# Fitting a minibinder to a charged helical surface

How does a small protein hold on to a surface crowded with lysine and arginine? These side chains are long and flexible, and water already solvates them well, so pairing with them brings no guaranteed reward. That was the problem posed by a DUF1090 domain-containing protein from Salmonella enterica.

The target: MKPQYLSFTILTILLYIFTSPGAMADYEGCEYKRQQLEHQLEYALAYNNAHRVAGLQNALRRINEYCTDKRLLARKETKVTEKQRKVTKYQRELEQARASGKRKQITNKQAKLDEAREELVKARSELPNVQ

The starting minibinder: MLSREEKAELIEAFLSSLEEIGEFGDDEDEREEFLEEVLDMIEVFEDKGLGLEFVYFVEGPFEADDYSIKSKLEFLRRNAERIEELLRRALEE

In silico complex, binder last:
């Protein structure tokens, strides 16, 4: 008993060490979106919210007709591409501002570049299997 | 978790952006930046669970085919009245 109990305690500690945060708590696959809509529909029915019921039924039809996980991934990849282009654009504009020597323009373009870089990092973090 | 006033603010912000669609000339970068802002706003609606009929009305067609920036803006322009109606109904959610 005691040797197995000690072994169990070590295994429990190892499980805590190996539990990484579930990196993607908000996976937004089509099934997740459908489940969220169905949950909200049940709530709207329980409260007799006829406008919300009709809207949620239409939204479920749209998901069932158009949503695939492949298309959702393609949208996230397109978003990364667009945010990358924005970073490249503001890098170029900052270089132009530095060449002009106008301090207010340099400060403004640096702030825009910093914001665009943050947006790119966020968009990349939303891609599955990219971490 | 959104109050009615917060819902109205989000809806008004989106409708104001839609009114600006026709103000872009031939500048591809301006059109792309505008579309990017619109898509970011639609993500906020989706994250808050606000106007999901509107959200998936727009996102479904955008993801069905190879939509260029120009085609996506044209879809928004053609459907502006329908989108406005859907957003007004979302305020009643």
């Amino acid at each position: 008993m005691k040797p197995q109990y000690l072994s169990f305690t070590i295994l429990t500690i190892l499980l805590y060490i190996f539990t990484s945060p579930g990196a993607m708590a908000d996976y937004e696959g089509c099934e997740y979106k459908r489940q969220q809509l169905e949950h909200q529909l049940e709530y709207a029915l329980a409260y007799n919210n006829a406008h919300r019921v009709a809207g949620l039924q239409n939204a479920l039809r749209r998901i069932n007709e158009y949503c695939t996980d492949k298309r959702l991934l393609a949208r996230k990849e397109t978003k990364v591409t667009e945010k990358q282009r924005k970073v490249t654009k503001y890098q170029r504009e900052l270089e132009q501002a530095r060449a002009s020597g106008k301090r207010k323009q340099i400060t403004n373009k640096q702030a825009k570049l910093d914001e665009a870089r943050e947006e790119l990092v966020k968009a990349r973090s939303e891609l599955p299997n990219v971490q | 978790m959104l109050s009615r006033e917060e819902k109205a603010e989000l809806i008004e912000a989106f409708l104001s952006s839609l009114e600006e669609i026709g103000e872009f000339g031939d500048d591809e970068d301006e059109r792309e930046e505008f579309l990017e802002e619109v898509l970011d706003m639609i993500e906020v609606f989706e994250d808050k669970g606000l106007g999901l009929e509107f959200v998936y009305f727009v996102e479904g067609p955008f993801e069905a085919d190879d939509y260029s920036i120009k085609s996506k803006l044209e879809f928004l322009r053609r459907n502006a009245e329908r989108i406005e109606e859907l957003l007004r109904r979302a305020l009643e959610e």

Every structure and effect here came from computation, with no experimental measurement. Each trial was compared with the best design up to that point, which we'll call the reference.

## The second helix

Trial 1 was E32R. In the binder's second helix, Glu32 formed a salt bridge with target Arg85 but lay near the like-charged target Glu82. For binding the target, E32R was predicted to make the binder superior to the reference, and we kept it. In a shifted pose, Arg32 bridged to Glu82 and still leaned against Arg85. Pairing with the acid apparently outweighed having another arginine nearby.

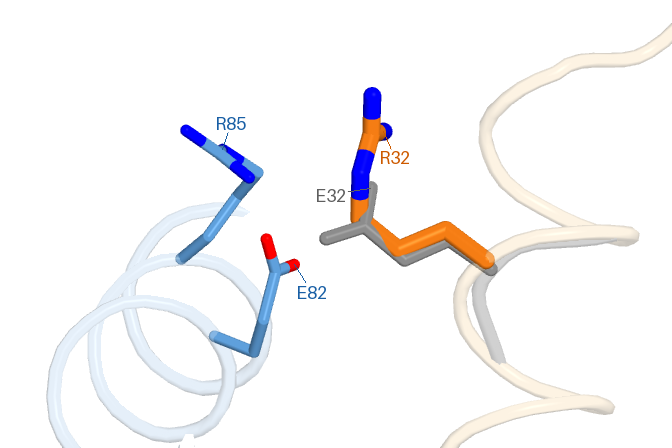
E32R beside target Glu82 and Arg85, with the old binder laid onto the new pose, the old side chain gray, the new one orange and target residues blue. Here and below, any dashes link polar atoms that lie close in one sampled model; a bond that most other predictions lack is treated as absent in the text.

## The third helix and the chain's end

Trial 2 was E53D. Binder Glu53, in the third helix, rested against target Gly55 and Asn58 and hydrogen-bonded to the latter. The E53D form gripped more tightly in the prediction and became the reference. The pose shifted, and Asp53 kept those contacts while adding a salt bridge and a backbone hydrogen bond with target Arg62. The shorter side chain probably placed its carboxylate better.

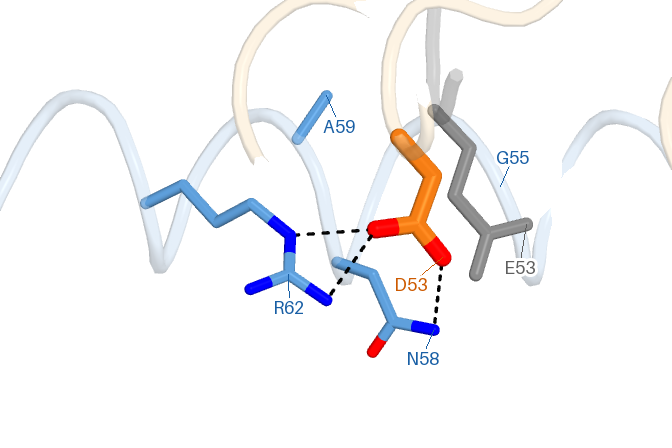
E53D with target Gly55, Asn58, Ala59 and Arg62.

Trial 3, P61D, replaced a third-helix proline that had no steady target contact. We'd expect binding far weaker than the reference's, so the proline stayed. Asp61 only grazed target Arg62, while the binder moved and its Asp53 lost hold of target Asn58. The damage may have been indirect, and particular to this version of the binder.

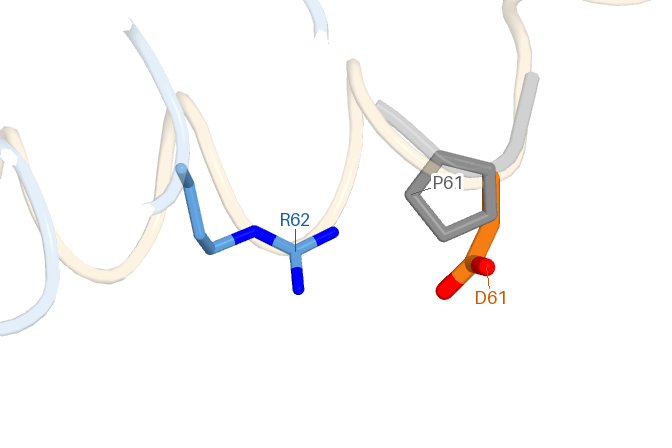
P61D near target Arg62, with the old binder laid onto the new pose.

Trial 4 was E93D. The binder's terminal Glu93 made a salt bridge with target Arg52 and a backbone hydrogen bond with target Asn49. So here was the prediction: E93D bound far worse, and we dropped it. Asp93 still touched Arg52 but lost both polar links, suggesting that the right charge also needed enough reach.

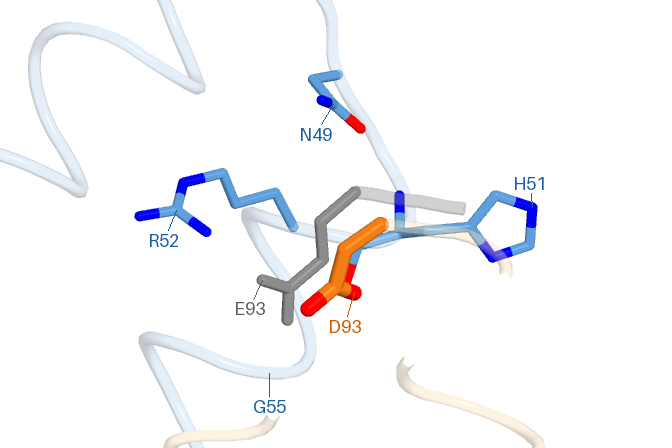
E93D with target Asn49, His51, Arg52 and Gly55.

Trial 5 combined D53N, Y56E and R82N. Binder Asp53 engaged target Gly55, Asn58 and Arg62, while binder Tyr56 lay against target Leu37, Ala59, Arg62 and Ile63. Binder Arg82, in the fourth helix, sat near that same target arginine. What the trio did to predicted binding was weaken it greatly, and it was discarded. No reliable pose emerged. Losing the aspartate's charge or the aromatic ring could have mattered, but we couldn't separate the effects.

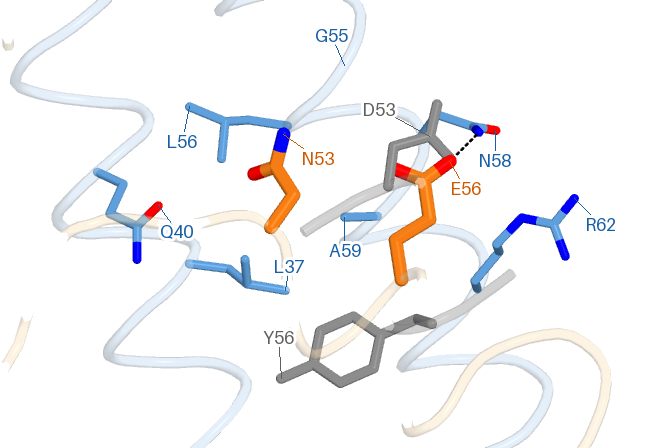
Y56E and D53N with target Leu37, Asn58, Ala59 and Arg62 among the residues drawn.

## The fourth helix and the binding face

Trial 6, I69P, changed a fourth-helix residue with no lasting target contact. Edited this way, the binder was expected to bind about as strongly, and the reference stood. Pro69 also stayed clear of the target, which may explain the tolerance.

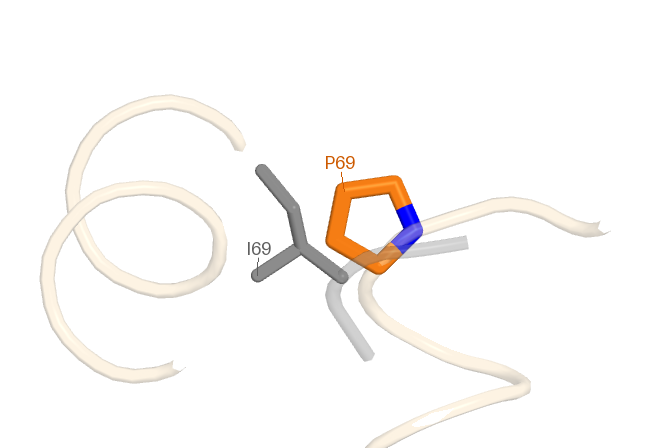
I69P, with no target residue close enough to draw.

Trial 7 was E59D, at a third-helix glutamate that paired with target Arg75. The mutation presumably made the binder far inferior to the reference, and we left it behind. The complex could not be modelled with confidence, so the cause stayed uncertain. Aspartate may have suited this helical position poorly.

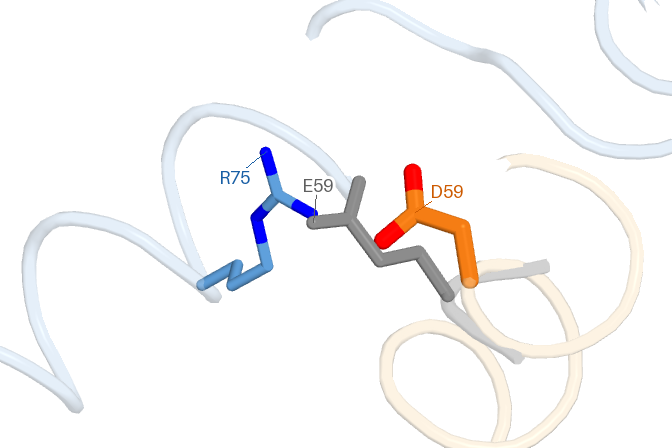
E59D near target Arg75, with the variant laid onto the earlier design's pose.

Trial 8 was Y56D alone, replacing the ring that covered target Leu37, Ala59, Arg62 and Ile63. This form was computed to grip far less tightly and was rejected. In a shifted pose, Asp56 hydrogen-bonded to target Asn58 and bridged to Arg62, but the packing was gone. New polar bonds evidently could not replace a ring over nonpolar surface, which also fitted trial 5.

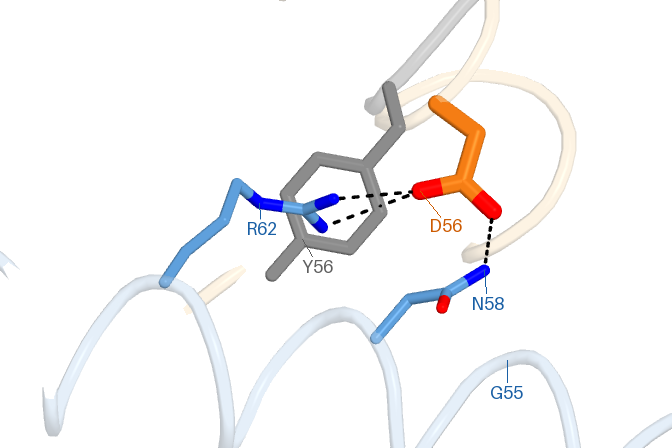
Y56D with target Gly55, Asn58 and Arg62, the old binder laid onto the new pose.

Trial 9, E93K, reversed the charge of the terminal residue that held target Asn49 and Arg52. We'd expect much weaker binding than the reference's, so Glu93 remained. The binder shifted, and Lys93 settled against target Tyr47 instead. Like aspartate, lysine failed to pair with Arg52, this time probably through repulsion.

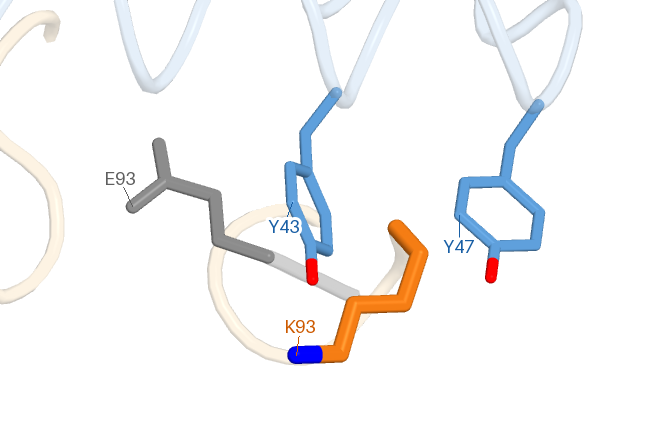
E93K with target Tyr43 and Tyr47, the old binder laid onto the new pose.

## Across the second and third helices

Trial 10 brought together E33D, L35V and G60F. In the binder's second helix, Glu33 bridged to target Lys89 and Leu35 had no steady contact. In its third, Gly60 just brushed target Tyr66. The upshot was better predicted binding, and all three mutations entered the reference. Asp33 now paired with target Arg85 as well as Lys89, while Val35 stayed out of contact. Phe60 nestled against target Arg62, Ile63, Tyr66 and Cys67. Both the extra pairing and the newly covered surface could have helped.

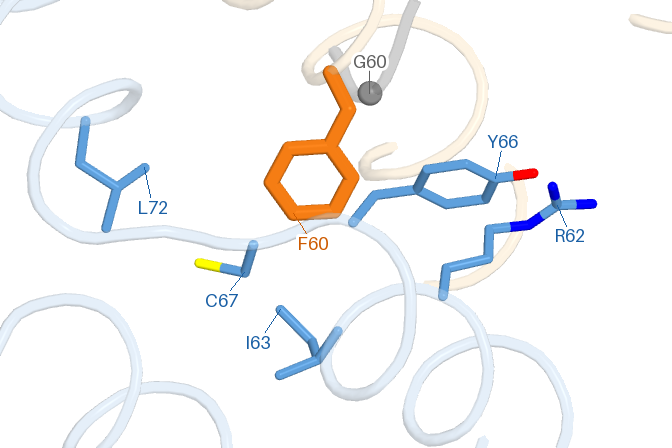
G60F with target Arg62, Ile63, Tyr66, Cys67 and Leu72.

Trial 11 was G49P, in the loop between these helices, where the backbone of binder Gly49 hydrogen-bonded to target Arg52. Its effect on computed binding was to weaken it sharply, and we kept the glycine. No dependable pose was found. Proline's rigid ring may have ruled out the turn that glycine allowed.

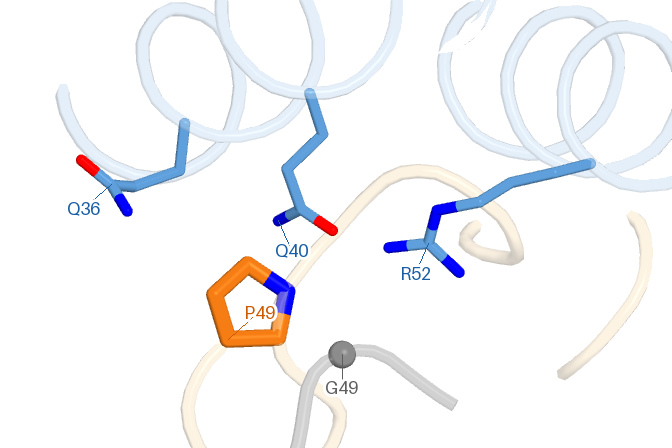
G49P near target Gln36, Gln40 and Arg52, with the variant laid onto the earlier design's pose.

Trial 12 combined G51S, L52F and P61D. Binder Leu52, early in the third helix, touched target Leu37, while loop residue Gly51 and Pro61 had no steady partners. With these mutations, the binder was predicted to bind less strongly, and none was retained. Phe52 spread across target Leu37, Gln40 and Leu56, and Ser51 and Asp61 stayed out of contact. That broader packing did not explain the decline.

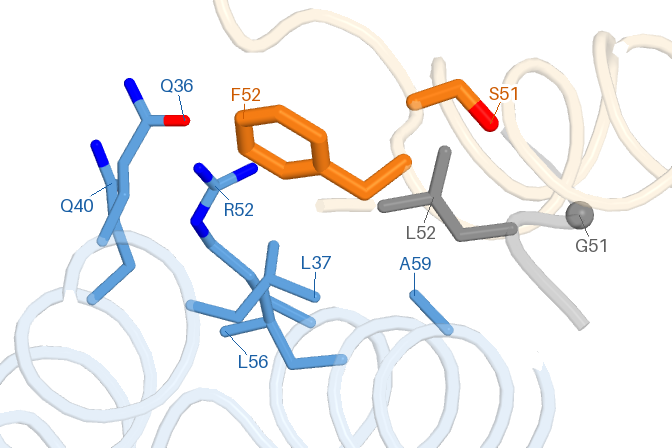
L52F and G51S with target Gln36, Leu37, Gln40, Arg52, Leu56 and Ala59.

Trial 13 was F60H, at the ring lying against target Arg62, Ile63, Tyr66 and Cys67. It presumably left the binder far inferior to the reference, so Phe60 stayed. The placement was too uncertain to read contacts from. A smaller, polar ring probably suited this largely nonpolar patch poorly.

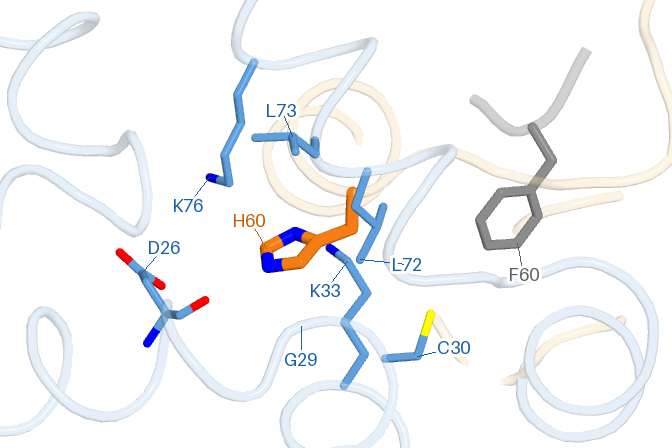
F60H with target Lys33, Leu72 and Lys76 among the residues drawn, the variant laid onto the earlier design's pose.

Trial 14 was E46K, at a second-helix glutamate that bridged to target Lys33. This form was predicted to grip much less tightly and was set aside. It yielded no trustworthy pose, plausibly because an attraction had become a repulsion between lysines.

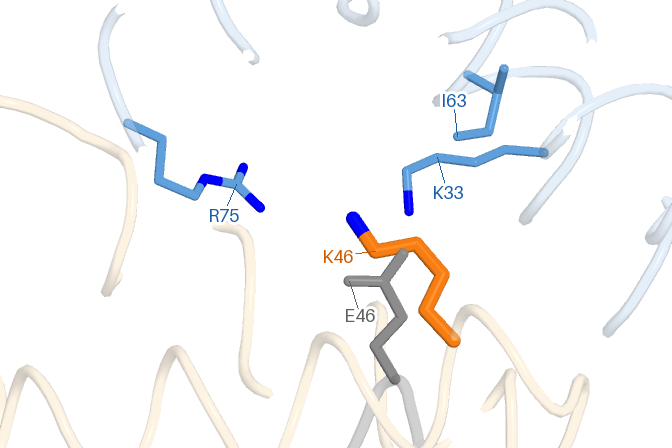
E46K with target Lys33, Ile63 and Arg75.

Trial 15 was L39F, where the second-helix leucine rested against target Arg75. We'd expect binding on par with the reference's, and the leucine remained. Phe39 had no steady target contact, while binder Glu36 gained a bridge to target Arg85. The leucine's contact seemed dispensable, or its loss was offset.

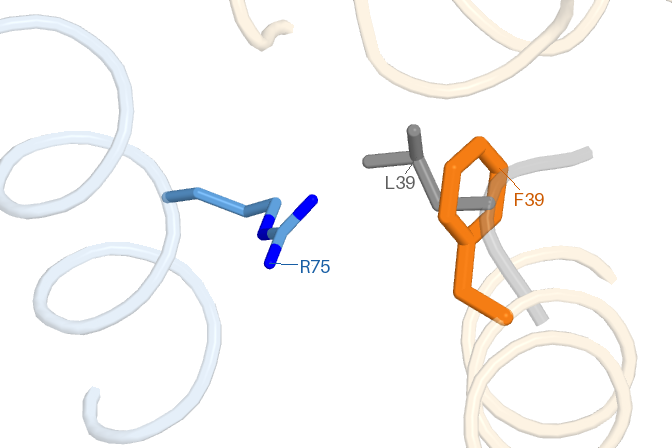
L39F near target Arg75.

Trial 16 combined R32E, F60G and S71E. Binder Arg32 paired with target Glu82, binder Phe60 covered the patch around target Ile63 and Tyr66, and fourth-helix Ser71 had no steady partner. The verdict was worse predicted binding, so the reference held. In a shifted pose, Glu32 paired with target Arg85 again, Gly60 only skimmed Tyr66, and Glu71 stayed away. This agreed with trials 1 and 10 without isolating either reversal.

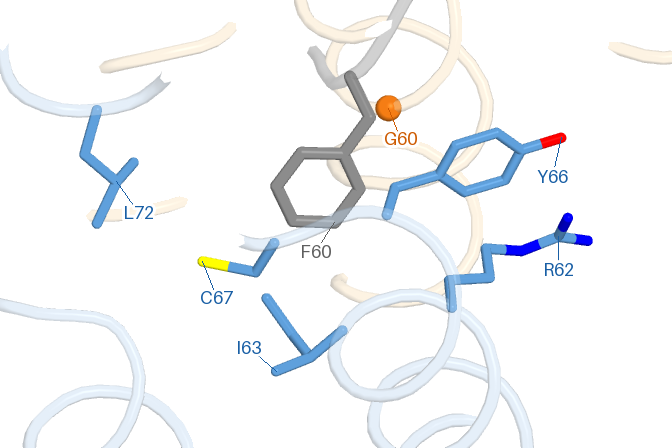
F60G with target Arg62, Ile63, Tyr66, Cys67 and Leu72.

Trial 17 combined D47E, E59L and P61D. Binder Asp47, in the second helix, and Pro61 lacked steady contacts, and Glu59 by now only grazed target Lys33 and Leu72. Together, the mutations left predicted binding about as it was, and they were not adopted. Leu59 lay against target Arg75, binder Glu63 regained a bridge to that arginine, and Glu47 and Asp61 had no steady partners. So in this setting, neither an acid at 59 nor a proline at 61 appeared essential.

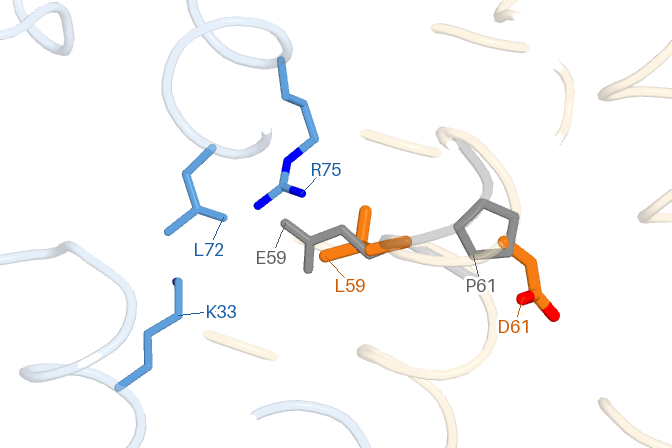
E59L and P61D with target Lys33, Leu72 and Arg75.

## The whole interface

The best design came from trial 10 and carried E32R, E33D, L35V, E53D and G60F. It had a confidently modelled interface and was predicted to bind far better than the start.

Its sequence: MLSREEKAELIEAFLSSLEEIGEFGDDEDERRDFVEEVLDMIEVFEDKGLGLDFVYFVEFPFEADDYSIKSKLEFLRRNAERIEELLRRALEE

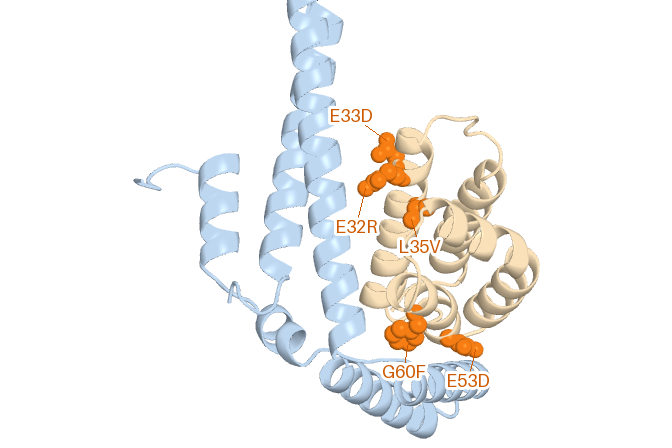
The final complex, with the target pale blue, the binder pale orange and side chains that differ from the start as orange spheres.

So what did this target want? The predictions favored an aromatic center, with binder Tyr56 over target Leu37, Ala59 and Ile63, and binder Phe60 against target Ile63, Tyr66 and Cys67. Around it they favored carefully placed charges: a short aspartate at binder position 53 for target Arg62, a longer glutamate at 93 for target Arg52, an acid at 46 for target Lys33, and an arginine at 32 for target Glu82. Binder Asp33, facing target Arg85 and Lys89, fitted that pattern but was never tested alone.

The predictions argued against an acid at binder position 56, histidine at 60, lysine at 46 or 93, proline at 49, and aspartate at 59 or 93. Even on this basic surface, an acid was favored only where its length and position suited its surroundings.